The target is sulfopyruvate decarboxylase.

Target sequence: MNRKNSLDEIMKLITKKDVIISSTGLISREVFENYDSKQHFYIPGSMGLASSVGLGIAINKPNRKIFIIEGDGSILMNLGAIATIGHVAPNNLIHLILDNGAYASCSEEPTISKSSKLDRIAKLVGYKVVYKVDTINELKNALIASTMDSGPIFIRIKIELGGRRDLARPMKLYSIKNRFIQFLREN

Starting binder sequence: QKRNMSPSELMNAFRAAEVVIFLNAAENGEGELSREEFIEEVKKLLRKYFGVEVTDEEVEALMAQ

A model of the two together, with the target as the first chain:
């Protein structure tokens, strides 16, 4: 499946109170272009930080579902983060890995994700439910099940290399941050 | 109570605690915590949510990174 179609399926399940944290690069740019709202925050510059930010929000907002969307390259830069999430075991956290076996930001350099079995690592460190999905139908089924499951949930979503590269970076990050903080204050 | 938490795991726990403190301050409309208040709040959060006991010096080391 391609990146855009996987993101389309994810966003169909987002409710008005849900929180979405996207990692840097083409994933965050595609989310920004197509799905931006007050519910979204985009992690600038730092790979591997999305998981820790999402964990802090999940702890602070236990009555909201927190979606973390990042590439396999991002999570491989900070595997300690999934160990920390597994230890805390927040029931409202859904961790979505778009896995194309490459860094999606600019050069598509290979990662070790094809051999690393990220979904098995997540299970071993304490994620309650783990999925590995290769098709849109598998993704739909995992996402629907995840709305009923207690977290932390890890979904490894196998995507194709490539996709749109003519995507602008999220702009006005200060105002996006302020909008997002106001959203978190709402009941 | 000493858990063998790796430096990477502890740094990620600290980053999550920072987010909790920031969101609490934003919600309450209060000013910034003093350095000592911040250290104590980090220690409380790490104990409560991560099951880890840390010293003031360990928090200061995390803050320096």
């Amino acid at each position: 499946m391609n990146r855009k179609n996987s993101l389309d399926e994810i966003m169909k399940l987002i409710t008005k109170k849900d929180v979405i944290i996207s990692s840097t690069g083409l994933i965050s740019r595609e989310v920004f272009e197509n799905y931006d709202s007050k519910q979204h925050f985009y992690i600038p510059g730092s790979m591997g930080l999305a998981s820790s930010v999402g964990l802090g929000i999940a702890i602070n907002k236990p009555n909201r579902k927190i979606f973390i969307i990042e590439g396999d390259g991002s999570i491989l830069m900070n595997l300690g983060a999934i160990a920390t999430i597994g230890h805390v075991a927040p029931n409202n956290l859904i961790h979505l890995i778009l896995d194309n076996g490459a860094y999606a930001s600019c050069s598509e350099e290979p990662t070790i994700s094809k051999s690393s079995k990220l979904d098995r690592i997540a299970k071993l460190v304490g994620y309650k439910v783990v999925y590995k999905v290769d098709t849109i139908n598998e993704l739909k089924n995992a996402l629907i099940a995840s709305t009923m499951d207690s977290g932390p949930i890890f979904i490894r979503i196998k995507i194709e290399l490539g996709g749109r590269r003519d995507l602008a970076r999220p702009m006005k990050l200060y105002s996006i941050k302020n909008r997002f903080i106001q959203f978190l204050r709402e009941n | 109570q000493k858990r063998n938490m790796s430096p990477s795991e502890l740094m990620n726990a600290f980053r999550a605690a920072e987010v909790v403190i920031f969101l609490n301050a934003a919600e309450n409309g209060e000013g910034e915590l003093s350095r000592e208040e911040f250290i104590e709040e980090v220690k409380k959060l790490l104990r409560k949510y991560f099951g880890v006991e840390v010293t003031d010096e360990e928090v200061e080391a995390l803050m320096a990174q």

All structures and binding outcomes here are computed predictions, with no experimental measurements behind them.

Problem: The binder's E27, on helix 1, forms a salt bridge with the target's K61. Assess whether E27D damages binding.

Solution: It doesn't; predicted binding improves, and E27D is carried forward. D27 keeps the salt bridge. The shorter acid may hold its charge near K61 with less flexibility to lose, though the contact alone doesn't explain the gain.

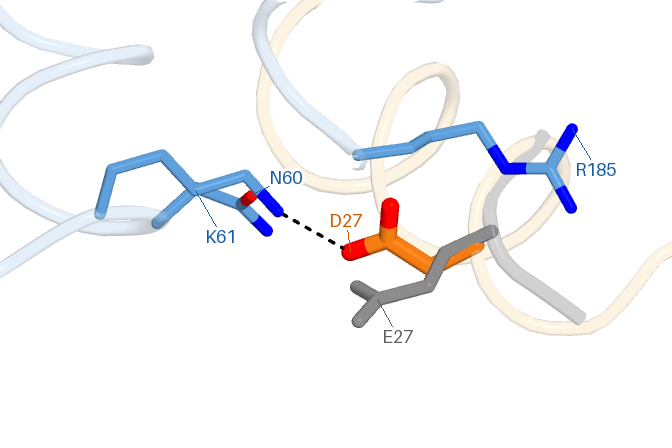
E27D near the target's N60, K61 and R185, with the old side chain gray, the new one orange and target residues blue. These views use one predicted model apiece and draw its polar contacts as dashes; only those that persist from model to model count as bonds in the text.

Problem: The binder's A13, on helix 1, grazes the target's T84. F50, on helix 2, lies against the target's L55, I59, T84 and V88 and makes a backbone hydrogen bond to H87. Where does A13E+F50L stand relative to the best design so far?

Solution: Far behind in predicted binding, with no reliable placement on the target. Leucine may underfill the ring's hydrophobic site, or glutamate may crowd T84; this step cannot separate the two.

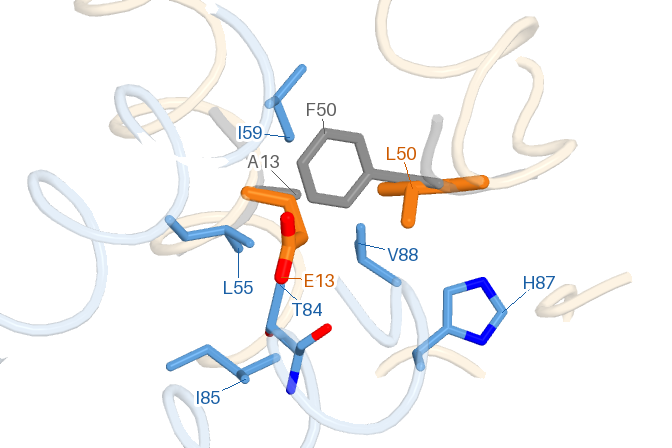
A13E+F50L laid onto the earlier design's pose, with the target's L55, I59, T84, H87 and V88.

Problem: The binder's L23, on helix 1, nestles among the target's I57, N60 and L184. L23N: keep or toss?

Solution: Toss; predicted binding worsens sharply, and the model no longer settles on a bound arrangement. Asparagine is close to leucine in size but polar, so it probably suits the hydrophobic I57 and L184 poorly.

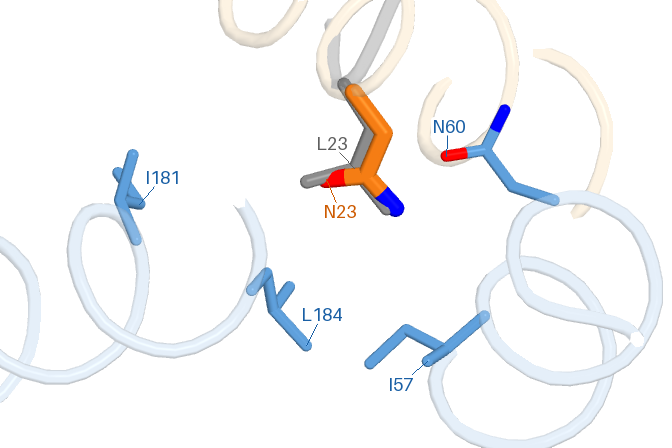
L23N with the target's I57, N60, I181 and L184.

Problem: On binder helix 1, V20 rests against the target's G56 and I59, and L23 against I57, N60 and L184. What happens to binding with V20I+L23M?

Solution: It is predicted to weaken. Both residues keep their partners and M23 also reaches K61, but the binder's A26 loses its backbone hydrogen bond to the target's R185. One or both replacements may nudge the helix out of place, suggesting that shape matters as well as hydrophobicity.

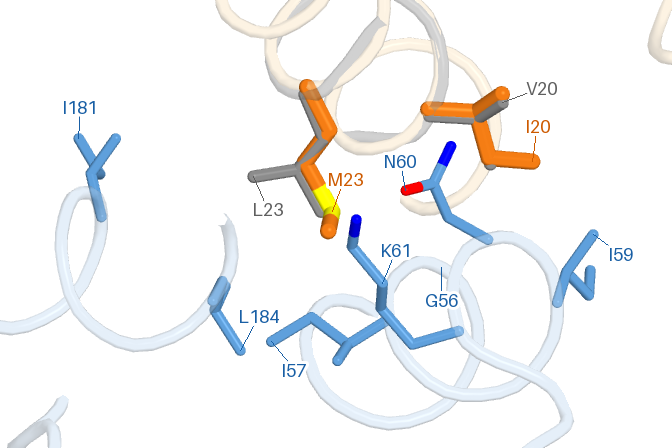
V20I+L23M with the target's G56, I57, I59, N60, K61 and L184.

Problem: The binder's N12, on helix 1, hydrogen-bonds to the target's S52 and N78 and touches A81 and T84. L23 meets the target's I57, N60 and L184. Assess whether N12Q+L23F damages binding.

Solution: It does; predicted binding suffers badly, and the complex cannot be modelled with confidence. Glutamine may overshoot the hydrogen-bond partners, or phenylalanine may be too bulky for leucine's site. Either could be responsible.

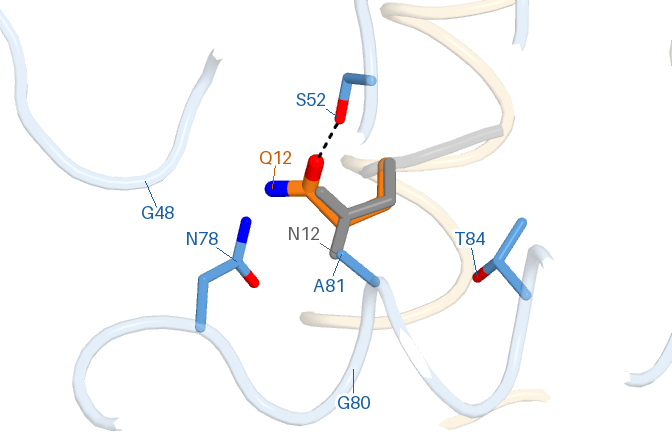
N12Q with the target's S52, N78, A81 and T84.

Problem: The backbone of the binder's A26, on helix 1, hydrogen-bonds to the target's R185. Where does A26E stand against the best design so far?

Solution: About level in the prediction, so A26 stays. E26 reaches the target's I181, but the R185 bond disappears, as does a contact between the binder's F22 and the target's K177. Gains and losses may roughly cancel.

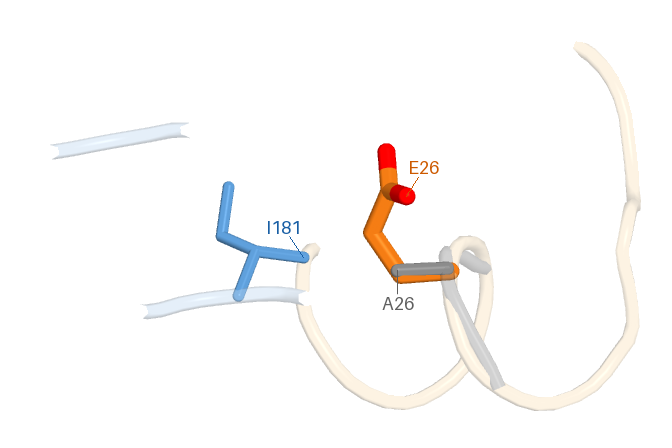
A26E beside the target's I181.

Problem: The binder's E9, on helix 1, touches the target's A83 and makes a backbone hydrogen bond to T84. E9R: keep or toss?

Solution: Toss; predicted binding worsens. R9 retains both interactions, while the binder's R3 no longer lies against the target's H87. A positive charge so near R3 may be unfavorable, though the contacts don't establish a cause.

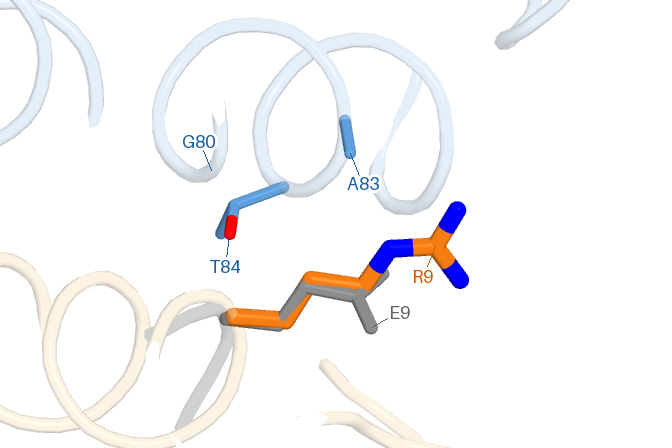
E9R with the target's G80, A83 and T84.

Problem: The binder's A26 contributes a backbone hydrogen bond to the target's R185. What happens to binding with A26D?

Solution: It is predicted to become much weaker. D26 holds no lasting contact with the target, and the binder's F22 loses the target's K177. Glutamate carries the same charge and is tolerated, so the likelier problems are aspartate's shorter reach toward I181 and its poorer fit in a helix.

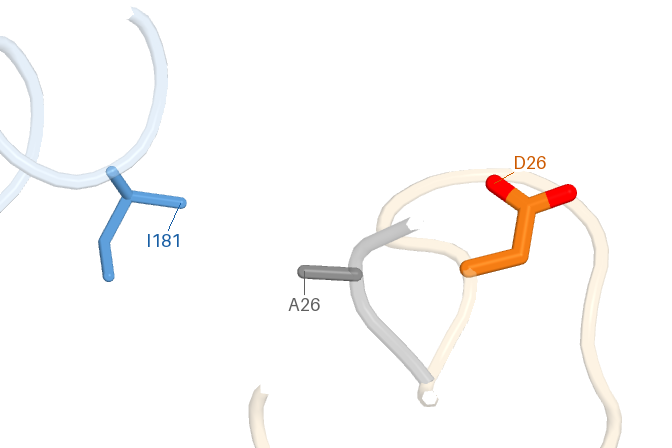
A26D near the target's I181.

Problem: The binder's G51, in the loop after helix 2, only brushes the target's H87. Assess whether G51A damages binding.

Solution: It does; predicted binding suffers greatly. A51 still brushes H87, and the binder's F22 loses the target's K177, which explains little because A26E loses it too. Glycine allows backbone angles that alanine disfavors, and the turn beside F50 may need them.

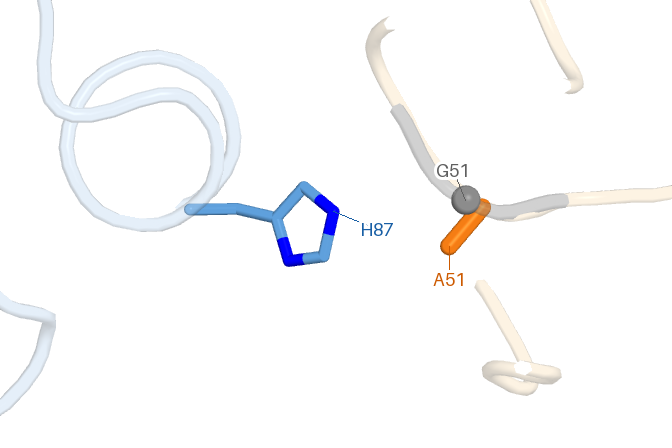
G51A beside the target's H87.

Problem: The binder's M5, in the loop before helix 1, lightly touches the target's H87, while D27 forms the salt bridge with K61. Where does M5I+D27K stand relative to the best design so far?

Solution: Far behind in predicted binding. Neither new residue stays in touch with the target. The binder's R3 also loses its hydrogen bond and packing with H87, and F22 loses K177. Putting lysine opposite K61 plausibly turns attraction into repulsion, but M5I may share the blame.

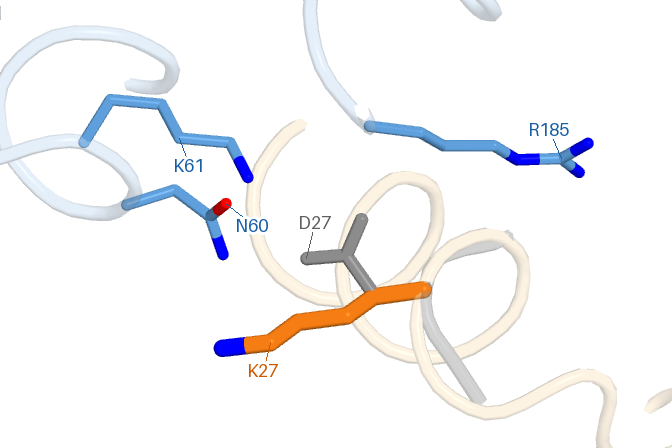
D27K with the target's N60, K61 and R185.

Problem: The binder's L23 spans the target's I57, N60 and L184. L23V: keep or toss?

Solution: Toss; predicted binding worsens greatly. V23 touches N60 and L184 but misses I57, and the binder's R3 loses its hydrogen bond to the target's H87. Valine is hydrophobic but probably too short to fill the site, and it is less suited to a helix than leucine.

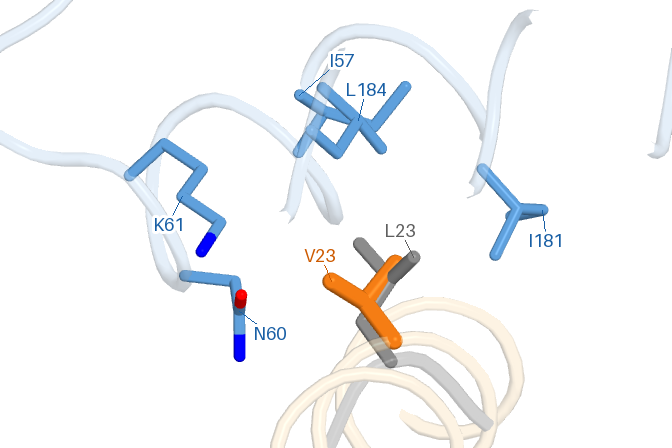
L23V with the target's I57, N60, K61, I181 and L184.

Problem: The binder's F22, on helix 1, leans on the target's K177 and I181. F50 covers the target's L55, I59, T84 and V88, with a backbone bond to H87. What happens to binding with F22Y+F50E?

Solution: Predicted binding gets much weaker, and no dependable bound structure emerges. Burying a charge in F50's largely hydrophobic site is likely to be costly, although the hydroxyl added at 22 cannot be ruled out.

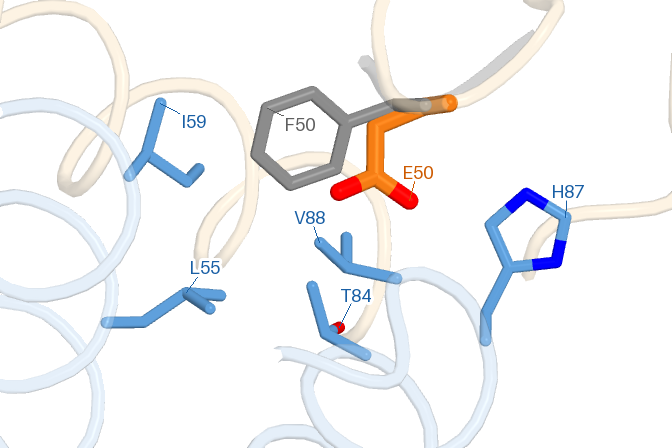
F50E laid onto the earlier design's pose, with the target's L55, I59, T84, H87 and V88.

Problem: The binder's E9 touches the target's A83 and bonds to T84 through the backbone, while A26 makes its backbone bond to R185. Assess whether E9M+A26Q damages binding.

Solution: It doesn't; predicted binding improves, and both replacements join E27D in the best design so far. M9 keeps the old interactions and adds H87, while Q26 reaches I181 without giving up R185. The binder's M5 now settles against H87, as R3 leaves it and F22 leaves K177. Long, uncharged side chains may cover these surfaces better, but neither replacement can be credited alone.

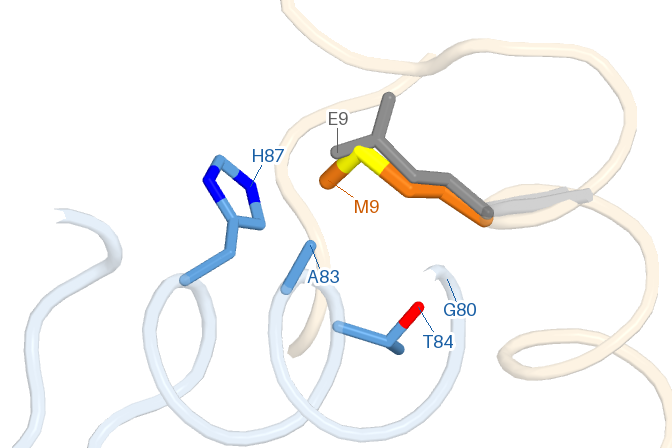
E9M with the target's G80, A83, T84 and H87.

Problem: The binder's N24, on helix 1, hydrogen-bonds to the target's N60, while S34 sits in a loop with no regular target partner. Where does N24D+S34T stand against the best design so far?

Solution: About level in predicted binding, and the pair is not carried forward. D24 keeps the bond and T34 stays clear of the target. Aspartate resembles asparagine in shape and can likewise accept a hydrogen bond, which probably explains the tolerance.

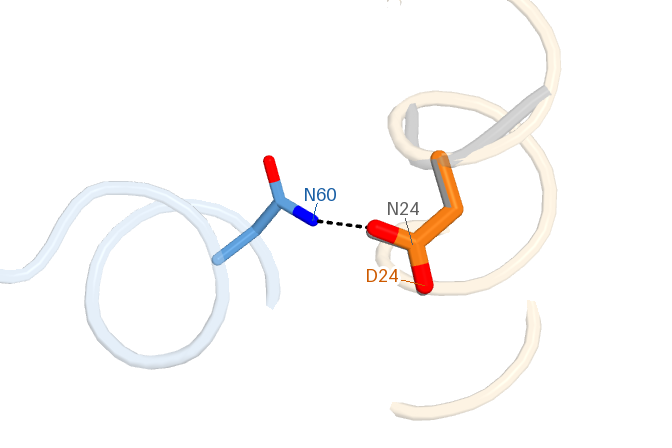
N24D beside the target's N60.

Problem: The binder's V20 sits against the target's G56 and I59. V20A: keep or toss?

Solution: Toss; predicted binding worsens sharply. A20 makes a backbone hydrogen bond to N60 but gives up both packing partners. The binder's N24 also loses its bond to N60, and M5 loses H87. Because G56 has no side chain, the binder probably has to supply the bulk here, and alanine offers too little.

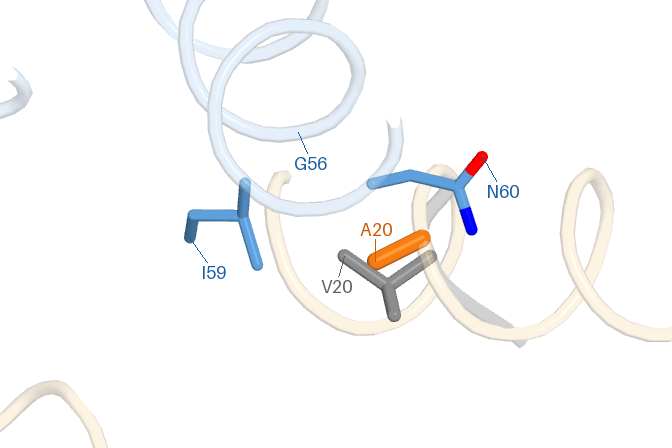
V20A with the target's G56, I59 and N60.

Problem: The binder's M5 now lies against the target's H87. What happens to binding with M5F?

Solution: Nothing really; predicted binding is roughly unchanged, so M5 stays. F5 lies against H87 too, suggesting that a ring and a flexible hydrophobic chain serve about equally well here.

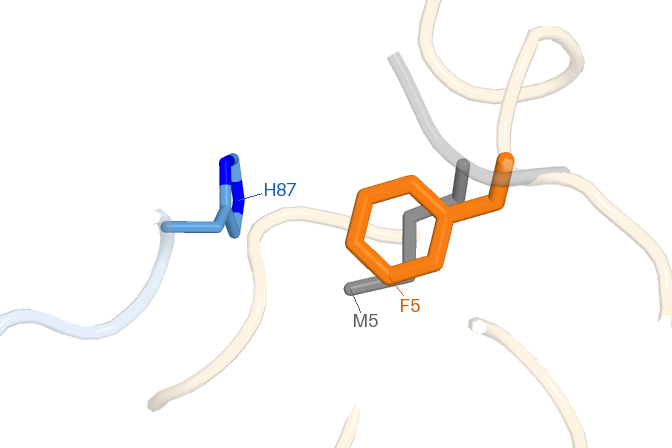
M5F beside the target's H87.

The best design overall carries E9M+A26Q+E27D. It is predicted to bind far better than the starting design, and its interface is modelled with confidence.

Final binder sequence: QKRNMSPSMLMNAFRAAEVVIFLNAQDNGEGELSREEFIEEVKKLLRKYFGVEVTDEEVEALMAQ

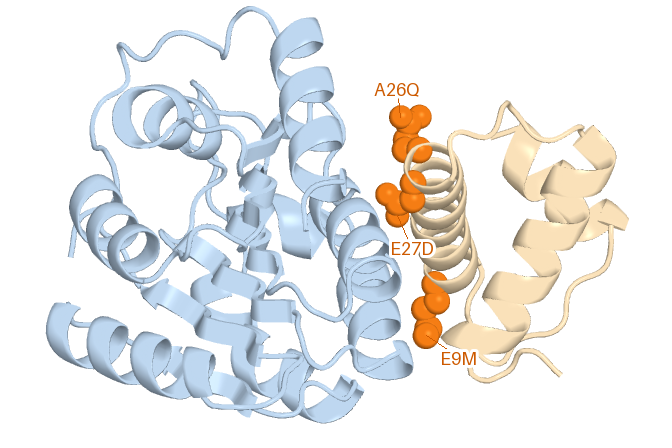
The whole final complex, with the target pale blue, the binder pale orange and the side chains that differ from the start as orange spheres.

The predictions favor a closely fitted hydrophobic face on binder helix 1. Leucine at 23, against the target's I57 and L184, and valine at 20, over G56 and I59, fare best of the residues tried, and shrinking either is very costly. The binder's A16, V19 and F22 extend this face across the target's L55, V53 and I181. On helix 2, Y49 meets I59 and F50 covers L55, I59, T84 and V88. Both variants lacking F50 fare badly, though each carries a second replacement.

Around this core, the predictions favor an acid at binder position 27, preferably aspartate, facing the target's K61. Asparagine at 12 supplies hydrogen bonds to S52 and N78, and either asparagine or aspartate at 24 can bond to N60. Methionine at 9 and glutamine at 26 are favored as a pair, reaching H87 and I181, while position 5 accepts methionine or phenylalanine. Glycine is best left at 51.

The predictions argue against a polar or shorter residue at 23, alanine at 20 or 51, arginine at 9 and aspartate at 26. Less certainly, because these appear only in pairs, they also disfavor extra bulk at 20 or 23, a charge at 50 and lysine at 27.